Biochemist: Which surface of the target does this antibody Fv cover?

Structural biologist: A mostly helical face of an HTH IS21-type domain-containing protein from Bacillales. It takes in part of the first helix, a later helix with the short loop that follows it, and an acidic helical stretch that includes a tryptophan. All the structures and binding outcomes here are computed, and none is measured.

Biochemist: The target sequence is: MEKLQLFVKVHQLKDQGFKVAAIVRKLSISRNTVYKYLGMTFEEASEWVIASQSRTKKLDAYHNLILGWL

The starting design, numbered sequentially along each chain, is: VH: QVQLQQPGTDLVKPGASVKLSCKASGYNIINSKMHWVKQRPGQGLEWIGNIYPRYDFINQNEKFKNKATLTVDKSSSTAYMHLSSLTSEDSAVYYCAITLSLALYWGQGTTLTVSS VL: DIVMTQSQKFMSTSVGDRVSVTCKASQNIGTILAWYQQKPGQSPKALIYSASNRASGVPDRFTGSGSGTDFTLTISDVQSEDLTEYFCEQRYGGISTFGGGTKLEIK

Co-folded model of the target and the binder:
Amino acid sequence: MEKLQLFVKVHQLKDQGFKVAAIVRKLSISRNTVYKYLGMTFEEASEWVIASQSRTKKLDAYHNLILGWL
Amino acid sequence: QVQLQQPGTDLVKPGASVKLSCKASGYNIINSKMHWVKQRPGQGLEWIGNIYPRYDFINQNEKFKNKATLTVDKSSSTAYMHLSSLTSEDSAVYYCAITLSLALYWGQGTTLTVSS
Amino acid sequence: DIVMTQSQKFMSTSVGDRVSVTCKASQNIGTILAWYQQKPGQSPKALIYSASNRASGVPDRFTGSGSGTDFTLTISDVQSEDLTEYFCEQRYGGISTFGGGTKLEIK
């Protein structure tokens, strides 16, 4: 799963009222990863993903995900 | 347009505590992290911490964990920093700032003077 | 803690010159670095985010470069209003630290 898609899912579940432990189980990710994502804005997560990838491509594939979340 | 309003000055005695305010307007306060930064006269910038009001998530410089407490009143769009056990070392300009377009947009700062 | 080092506290330059301010991180922070300008008696103003992107309203003479541990703010065609102080900031991992600052002075 793409890191940005996972980030959005963490936030969506938290906004729906799921506790961290439930998010950990539902998405099969560590508690530390959930807390990391909950401490980020979408813009910060996008910066982090771009910084960790030596990419020449635009992030156009995530355009609809961004618009739907925002 | 985004504005961060801070009182210009505050004068307090050693040993007291103070609650510094930062009123946000022009955006929804839950959508950005609020940062607090200390600057002593003639010195650099020292990050105190931030709060992400959406989840009340706090990151804080370990140096300030027993000095500063960060809160947000969402209904008034006002961030607060409570400083305890004040000494002359706490005399500084204190800025609030938000993350906007992956950089900080800064308030005007509050000059805190701790003096007998 | 990630330590940000601006090795030159003061730099001399002249109007019209090209000057480069450096900032080193104690560990790899990718491109999660910002640059700020602070004039005396004023709050800091954002210049660069994500190492190389100009903030809104920042003149083209300000450019940022670098990644990993070594970062540079370059000011081309220095103007008199640019003779002030510059700070780098990292926010890797949600904790922020600032460099010690670099003051540009008239030569």

What happens with S to D at position 101 of the heavy chain?

Structural biologist: This serine in CDR-H3 has no lasting contact with the target. The change is predicted to leave binding about the same. The aspartate finds no partner either, which probably explains why its charge is tolerated. The starting design remains the baseline.

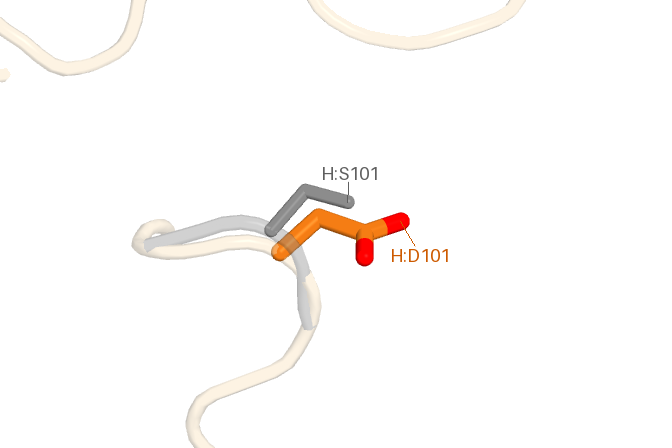
Heavy S to D at position 101, with no target residue near enough to draw; close-ups show old side chains in gray, new ones in orange and target residues in blue. Dashes in these pictures mark polar contacts in a single prediction; the text goes by what most predictions agree on, which may be fewer bonds.

Biochemist: How about two heavy changes together, N to H at position 31 and R to Y at position 54?

Structural biologist: Heavy N31 in CDR-H1 only grazes target T41, and heavy R54 in CDR-H2 only grazes target D15. The pair is predicted to impair binding, so it is dropped. The mutant has no reliable placement on the target. Losing a positive charge near D15 could matter, but the two changes cannot be separated.

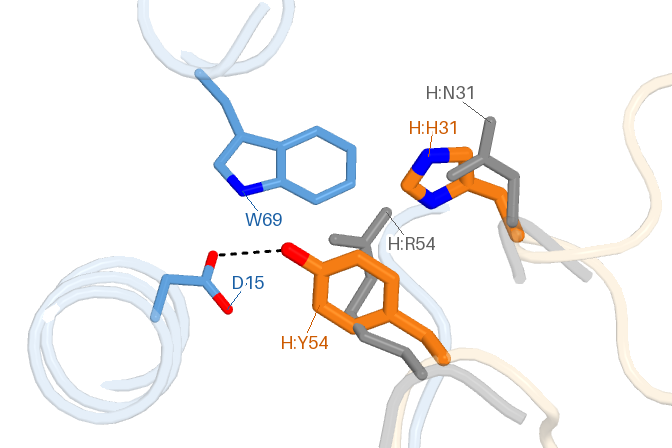
Heavy R to Y at position 54 and N to H at position 31, with target D15 and W69.

Biochemist: And heavy S to T at position 101?

Structural biologist: Again the serine starts without a steady partner, and predicted binding hardly moves. Threonine just brushes target E43. With aspartate also neutral, this position seems to contribute little, and the serine stays.

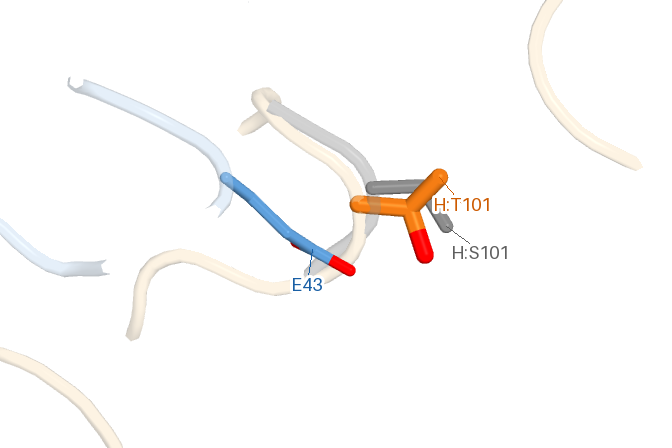
Heavy S to T at position 101, with target E43.

Biochemist: What does heavy F to H at position 57 do?

Structural biologist: The phenylalanine, in CDR-H2, rests against target Y35 and G39, where a helix ends. This change is predicted to improve binding. Histidine lies against L38 and G39 and forms a hydrogen bond with the backbone of Y35. Helix ends often leave backbone groups exposed, so the smaller, polar ring may fit better, though this comparison cannot separate size from polarity. The mutant becomes the baseline.

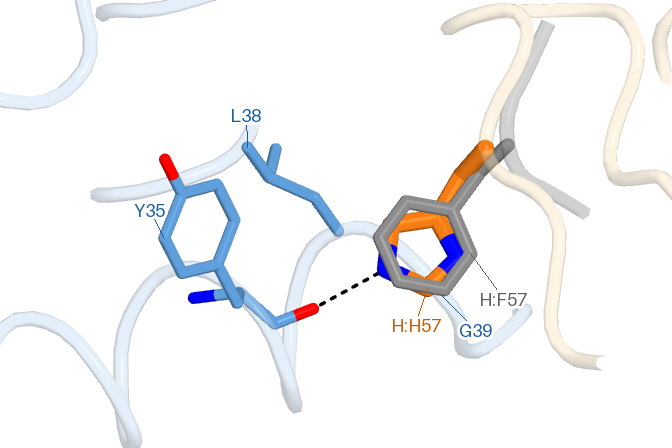
Heavy F to H at position 57, with target Y35, L38 and G39.

Biochemist: On the light chain, what about S to E at position 50?

Structural biologist: That CDR-L2 serine makes a hydrogen bond to target E47. Glutamate is predicted to impair binding. It presses against E47, putting two negative charges side by side where the hydrogen bond was. Repulsion is the likely cost, and the baseline keeps serine.

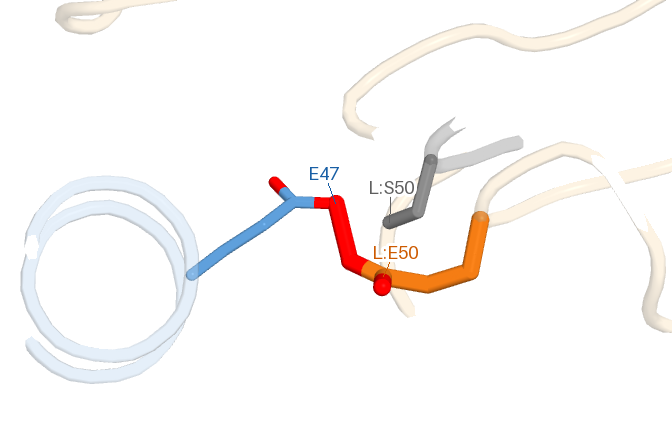
Light S to E at position 50, with target E47.

Biochemist: Take heavy Y to P at position 55 together with heavy L to Y at position 102.

Structural biologist: Heavy Y55 in CDR-H2 hydrogen-bonds to target H11 and D15, and nestles against those residues, K14 and L38. Heavy L102 in CDR-H3 lies along target E43, E44 and E47. The combination is predicted to impair binding severely and is discarded. No dependable bound arrangement emerges. Proline removes the ring and hydroxyl and restricts the loop, while tyrosine adds bulk at 102, so either change could contribute.

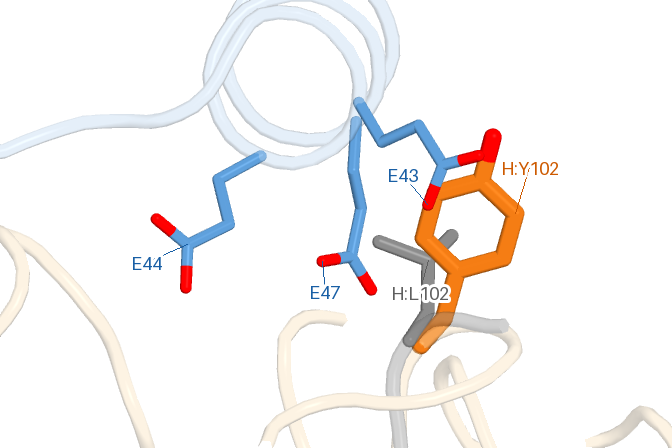
Heavy L to Y at position 102, with the mutant laid onto the earlier design's pose beside target E43, E44 and E47.

Biochemist: What if the only change is heavy Y to I at position 55?

Structural biologist: That replaces the same tyrosine, with its bonds to target H11 and D15 and its contact with K14 and L38. Isoleucine is predicted to impair binding greatly, and the mutant's placement is again uncertain. This time the loss belongs to position 55. Being hydrophobic is apparently not enough, as isoleucine lacks the reach, flat face and hydroxyl of tyrosine. The baseline stands.

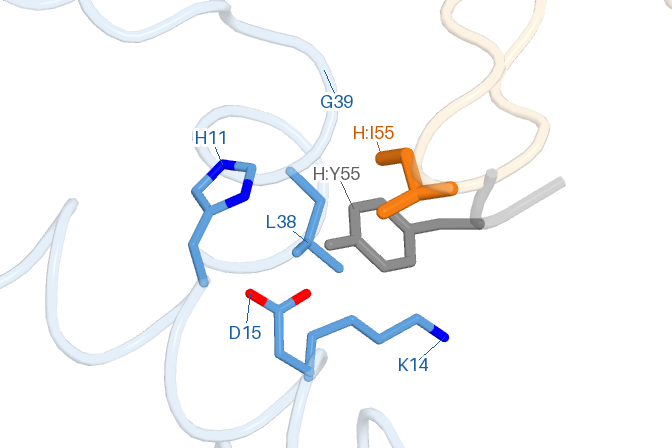
Heavy Y to I at position 55, with target H11, K14, D15, L38 and G39.

Biochemist: How does heavy L to F at position 102 fare alongside light S to G at position 50?

Structural biologist: The leucine lies along target E43, E44 and E47, and the serine bonds to E47. Together the changes are predicted to impair binding, and neither is kept. The antibody shifts on the target. Heavy F102 touches E43, E47, L59 and I66, and its backbone bonds to E43, while light G50 only skims E47 and L59. Heavy S101 gains a backbone bond to E43, and light Y49 meets target L59.

Across the interface, however, heavy Y55 loses its bond to H11 and its close fit against D15, and heavy H57 loses its bond to Y35. The new contacts seem not to repay what CDR-H2 gives up, though which change drives the shift is unclear.

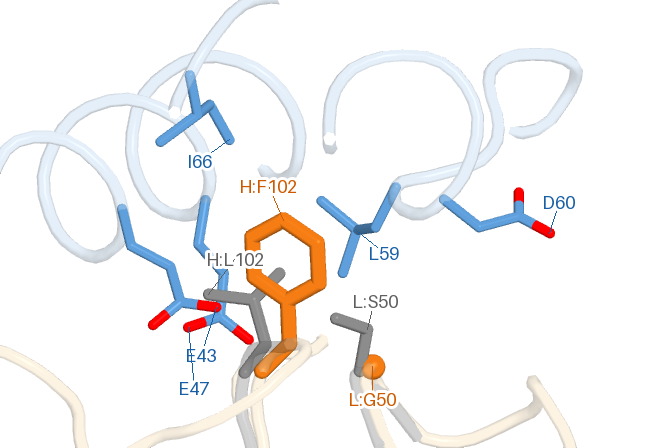
Heavy L to F at position 102 and light S to G at position 50, with the old binder laid onto the new pose beside target E43, E47, L59, D60 and I66.

Biochemist: What about heavy Y to Q at position 52?

Structural biologist: This CDR-H2 tyrosine covers target G39, M40 and T41, at the turn between helices. Glutamine is predicted to impair binding sharply, and no trustworthy model of the complex results. Glycine leaves the target's backbone open to a flat ring, and a flexible polar side chain probably covers it poorly. Tyrosine stays.

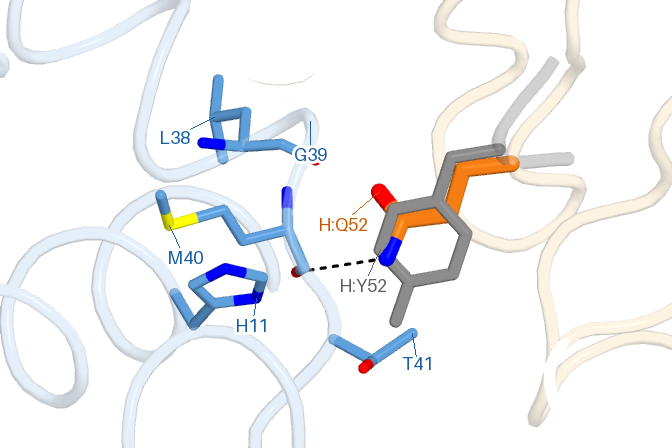
Heavy Y to Q at position 52, with target H11, L38, G39, M40 and T41.

Biochemist: And heavy Y to L at position 52, combined with heavy H to R at position 57?

Structural biologist: The tyrosine spans target G39 to T41, while the histidine touches L38 and G39 and bonds to the Y35 backbone. This mutant is also predicted to impair binding heavily and is set aside. Leucine reaches only G39. Arginine lies against Y35, L38 and G39 without the hydrogen bond, and heavy R54 gains a salt bridge to target D15. Reduced coverage of the turn would fit the glutamine result, but the arginine may share the blame.

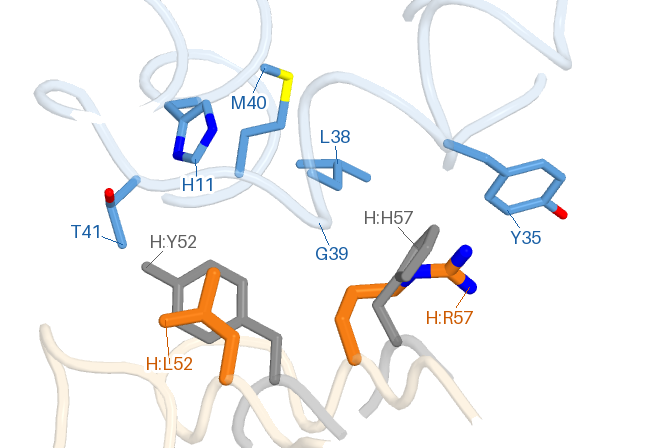
Heavy Y to L at position 52 and H to R at position 57, with target H11, Y35, L38, G39, M40 and T41.

Biochemist: What comes of heavy T to Q at position 99?

Structural biologist: The threonine, in CDR-H3, makes only glancing contact with target E44. Glutamine is predicted to improve binding. It hydrogen-bonds to E44, which already forms salt bridges with heavy K33 and light R91. The longer side chain plausibly brings a neutral donor within reach of that carboxylate. Elsewhere, heavy R54 gains a salt bridge to target D15, which may help too, and heavy Y52 loses contact with M40. This is the new baseline, carrying heavy H57 and Q99.

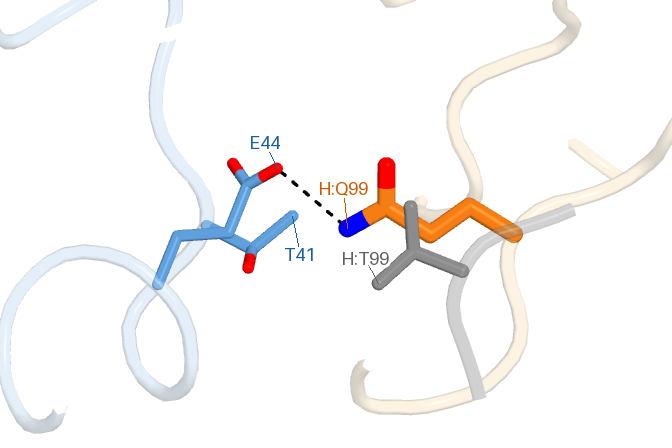
Heavy T to Q at position 99, with target T41 and E44.

Biochemist: Consider two light changes, I to L at position 32 and Y to W at position 92.

Structural biologist: Light I32 in CDR-L1 sits against target E47 and W48. Light Y92 in CDR-L3 leans on W48 and hydrogen-bonds to it. The pair is predicted to improve binding, and both join the baseline. Leucine keeps the same neighbors, while tryptophan gives up the hydrogen bond but extends over W48, A51 and S52. Light T31 takes over from light S50 in bonding to E47, and light R91 settles against E44. Broader coverage of the helix is a reasonable explanation, but neither change can be credited alone.

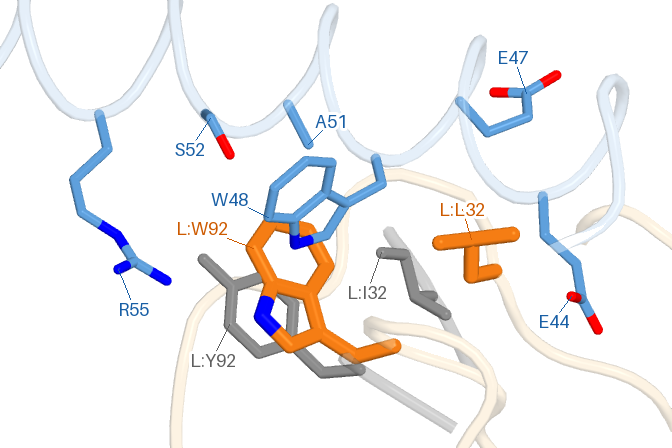
Light I to L at position 32 and Y to W at position 92, with target E44, E47, W48, A51, S52 and R55.

Biochemist: What happens on going back, with heavy H to F at position 57?

Structural biologist: The histidine still bonds to the target's Y35 backbone and touches L38 and G39. Restoring phenylalanine is predicted to impair binding. Its ring contacts all of these residues but cannot make the bond, and heavy Y52 loses contact with G39. The larger ring may disturb its neighbor. This agrees with the earlier comparison, and histidine stays.

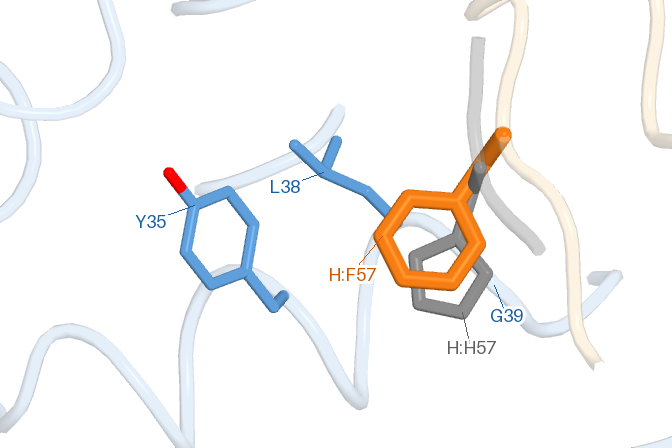
Heavy H to F at position 57, with target Y35, L38 and G39.

Biochemist: How about heavy Y to N at position 52?

Structural biologist: In this baseline the tyrosine rests on target G39 and T41. Asparagine is predicted to impair binding by a wide margin, so it is rejected. It merely grazes L38, and the salt bridge from heavy R54 to target D15 disappears. As with the other replacements here, the turn appears to miss the broad aromatic ring.

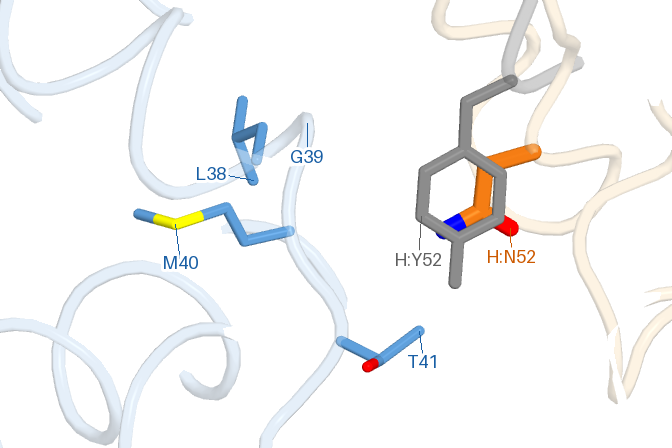
Heavy Y to N at position 52, with target L38, G39, M40 and T41.

Biochemist: And heavy H to V at position 57?

Structural biologist: Once more the starting point is histidine against target L38 and G39, bonded to the Y35 backbone. Valine is predicted to leave binding essentially unchanged. It keeps the contact with L38 and G39 but makes no hydrogen bond. That bond therefore looks dispensable, and histidine's advantage over phenylalanine may owe more to its compact size. The baseline keeps histidine.

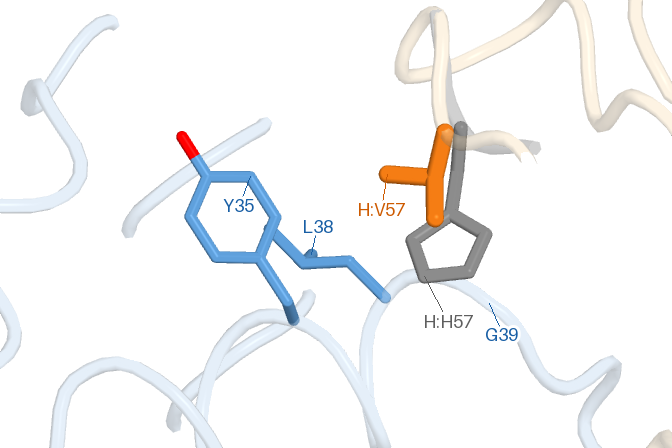
Heavy H to V at position 57, with target Y35, L38 and G39.

Biochemist: Which design comes out best overall?

Structural biologist: The one with heavy H57 and Q99 and light L32 and W92. It is predicted to bind far better than the start, and its interface is modelled with confidence.

Its sequence is: VH: QVQLQQPGTDLVKPGASVKLSCKASGYNIINSKMHWVKQRPGQGLEWIGNIYPRYDHINQNEKFKNKATLTVDKSSSTAYMHLSSLTSEDSAVYYCAIQLSLALYWGQGTTLTVSS VL: DIVMTQSQKFMSTSVGDRVSVTCKASQNIGTLLAWYQQKPGQSPKALIYSASNRASGVPDRFTGSGSGTDFTLTISDVQSEDLTEYFCEQRWGGISTFGGGTKLEIK

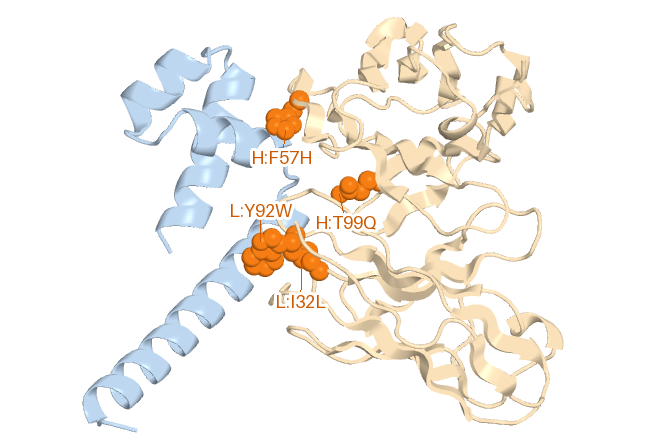
The whole final complex, with the target in pale blue, the binder in pale orange and the side chains that differ from the start as orange spheres.

Biochemist: So what does this target want from a binder?

Structural biologist: The predictions favor tyrosines at heavy 52 and 55, the first covering the target's G39 turn and the second bonding to H11 and D15. Beside them, heavy 57 suits a compact residue such as histidine or valine. Heavy R54 pairs with target D15, and heavy K33 and N59 bond to the G39 backbone.

On the acidic helix, they favor positive charges and neutral donors: heavy K33, heavy Q99 and light R91 around target E44, and a light-chain hydroxyl at E47. Heavy L102 lies along E43 and E44, while light L32 and W92, favored as a pair, cover W48 and its neighbors. Heavy 101 tolerates both substitutions tried.

They argue against smaller, nonaromatic residues at heavy 52 or 55, phenylalanine at heavy 57, and a negative charge facing target E47. Aromatic residues at heavy 102 appear only in paired changes that lower predicted binding, so they remain suspect without being ruled out.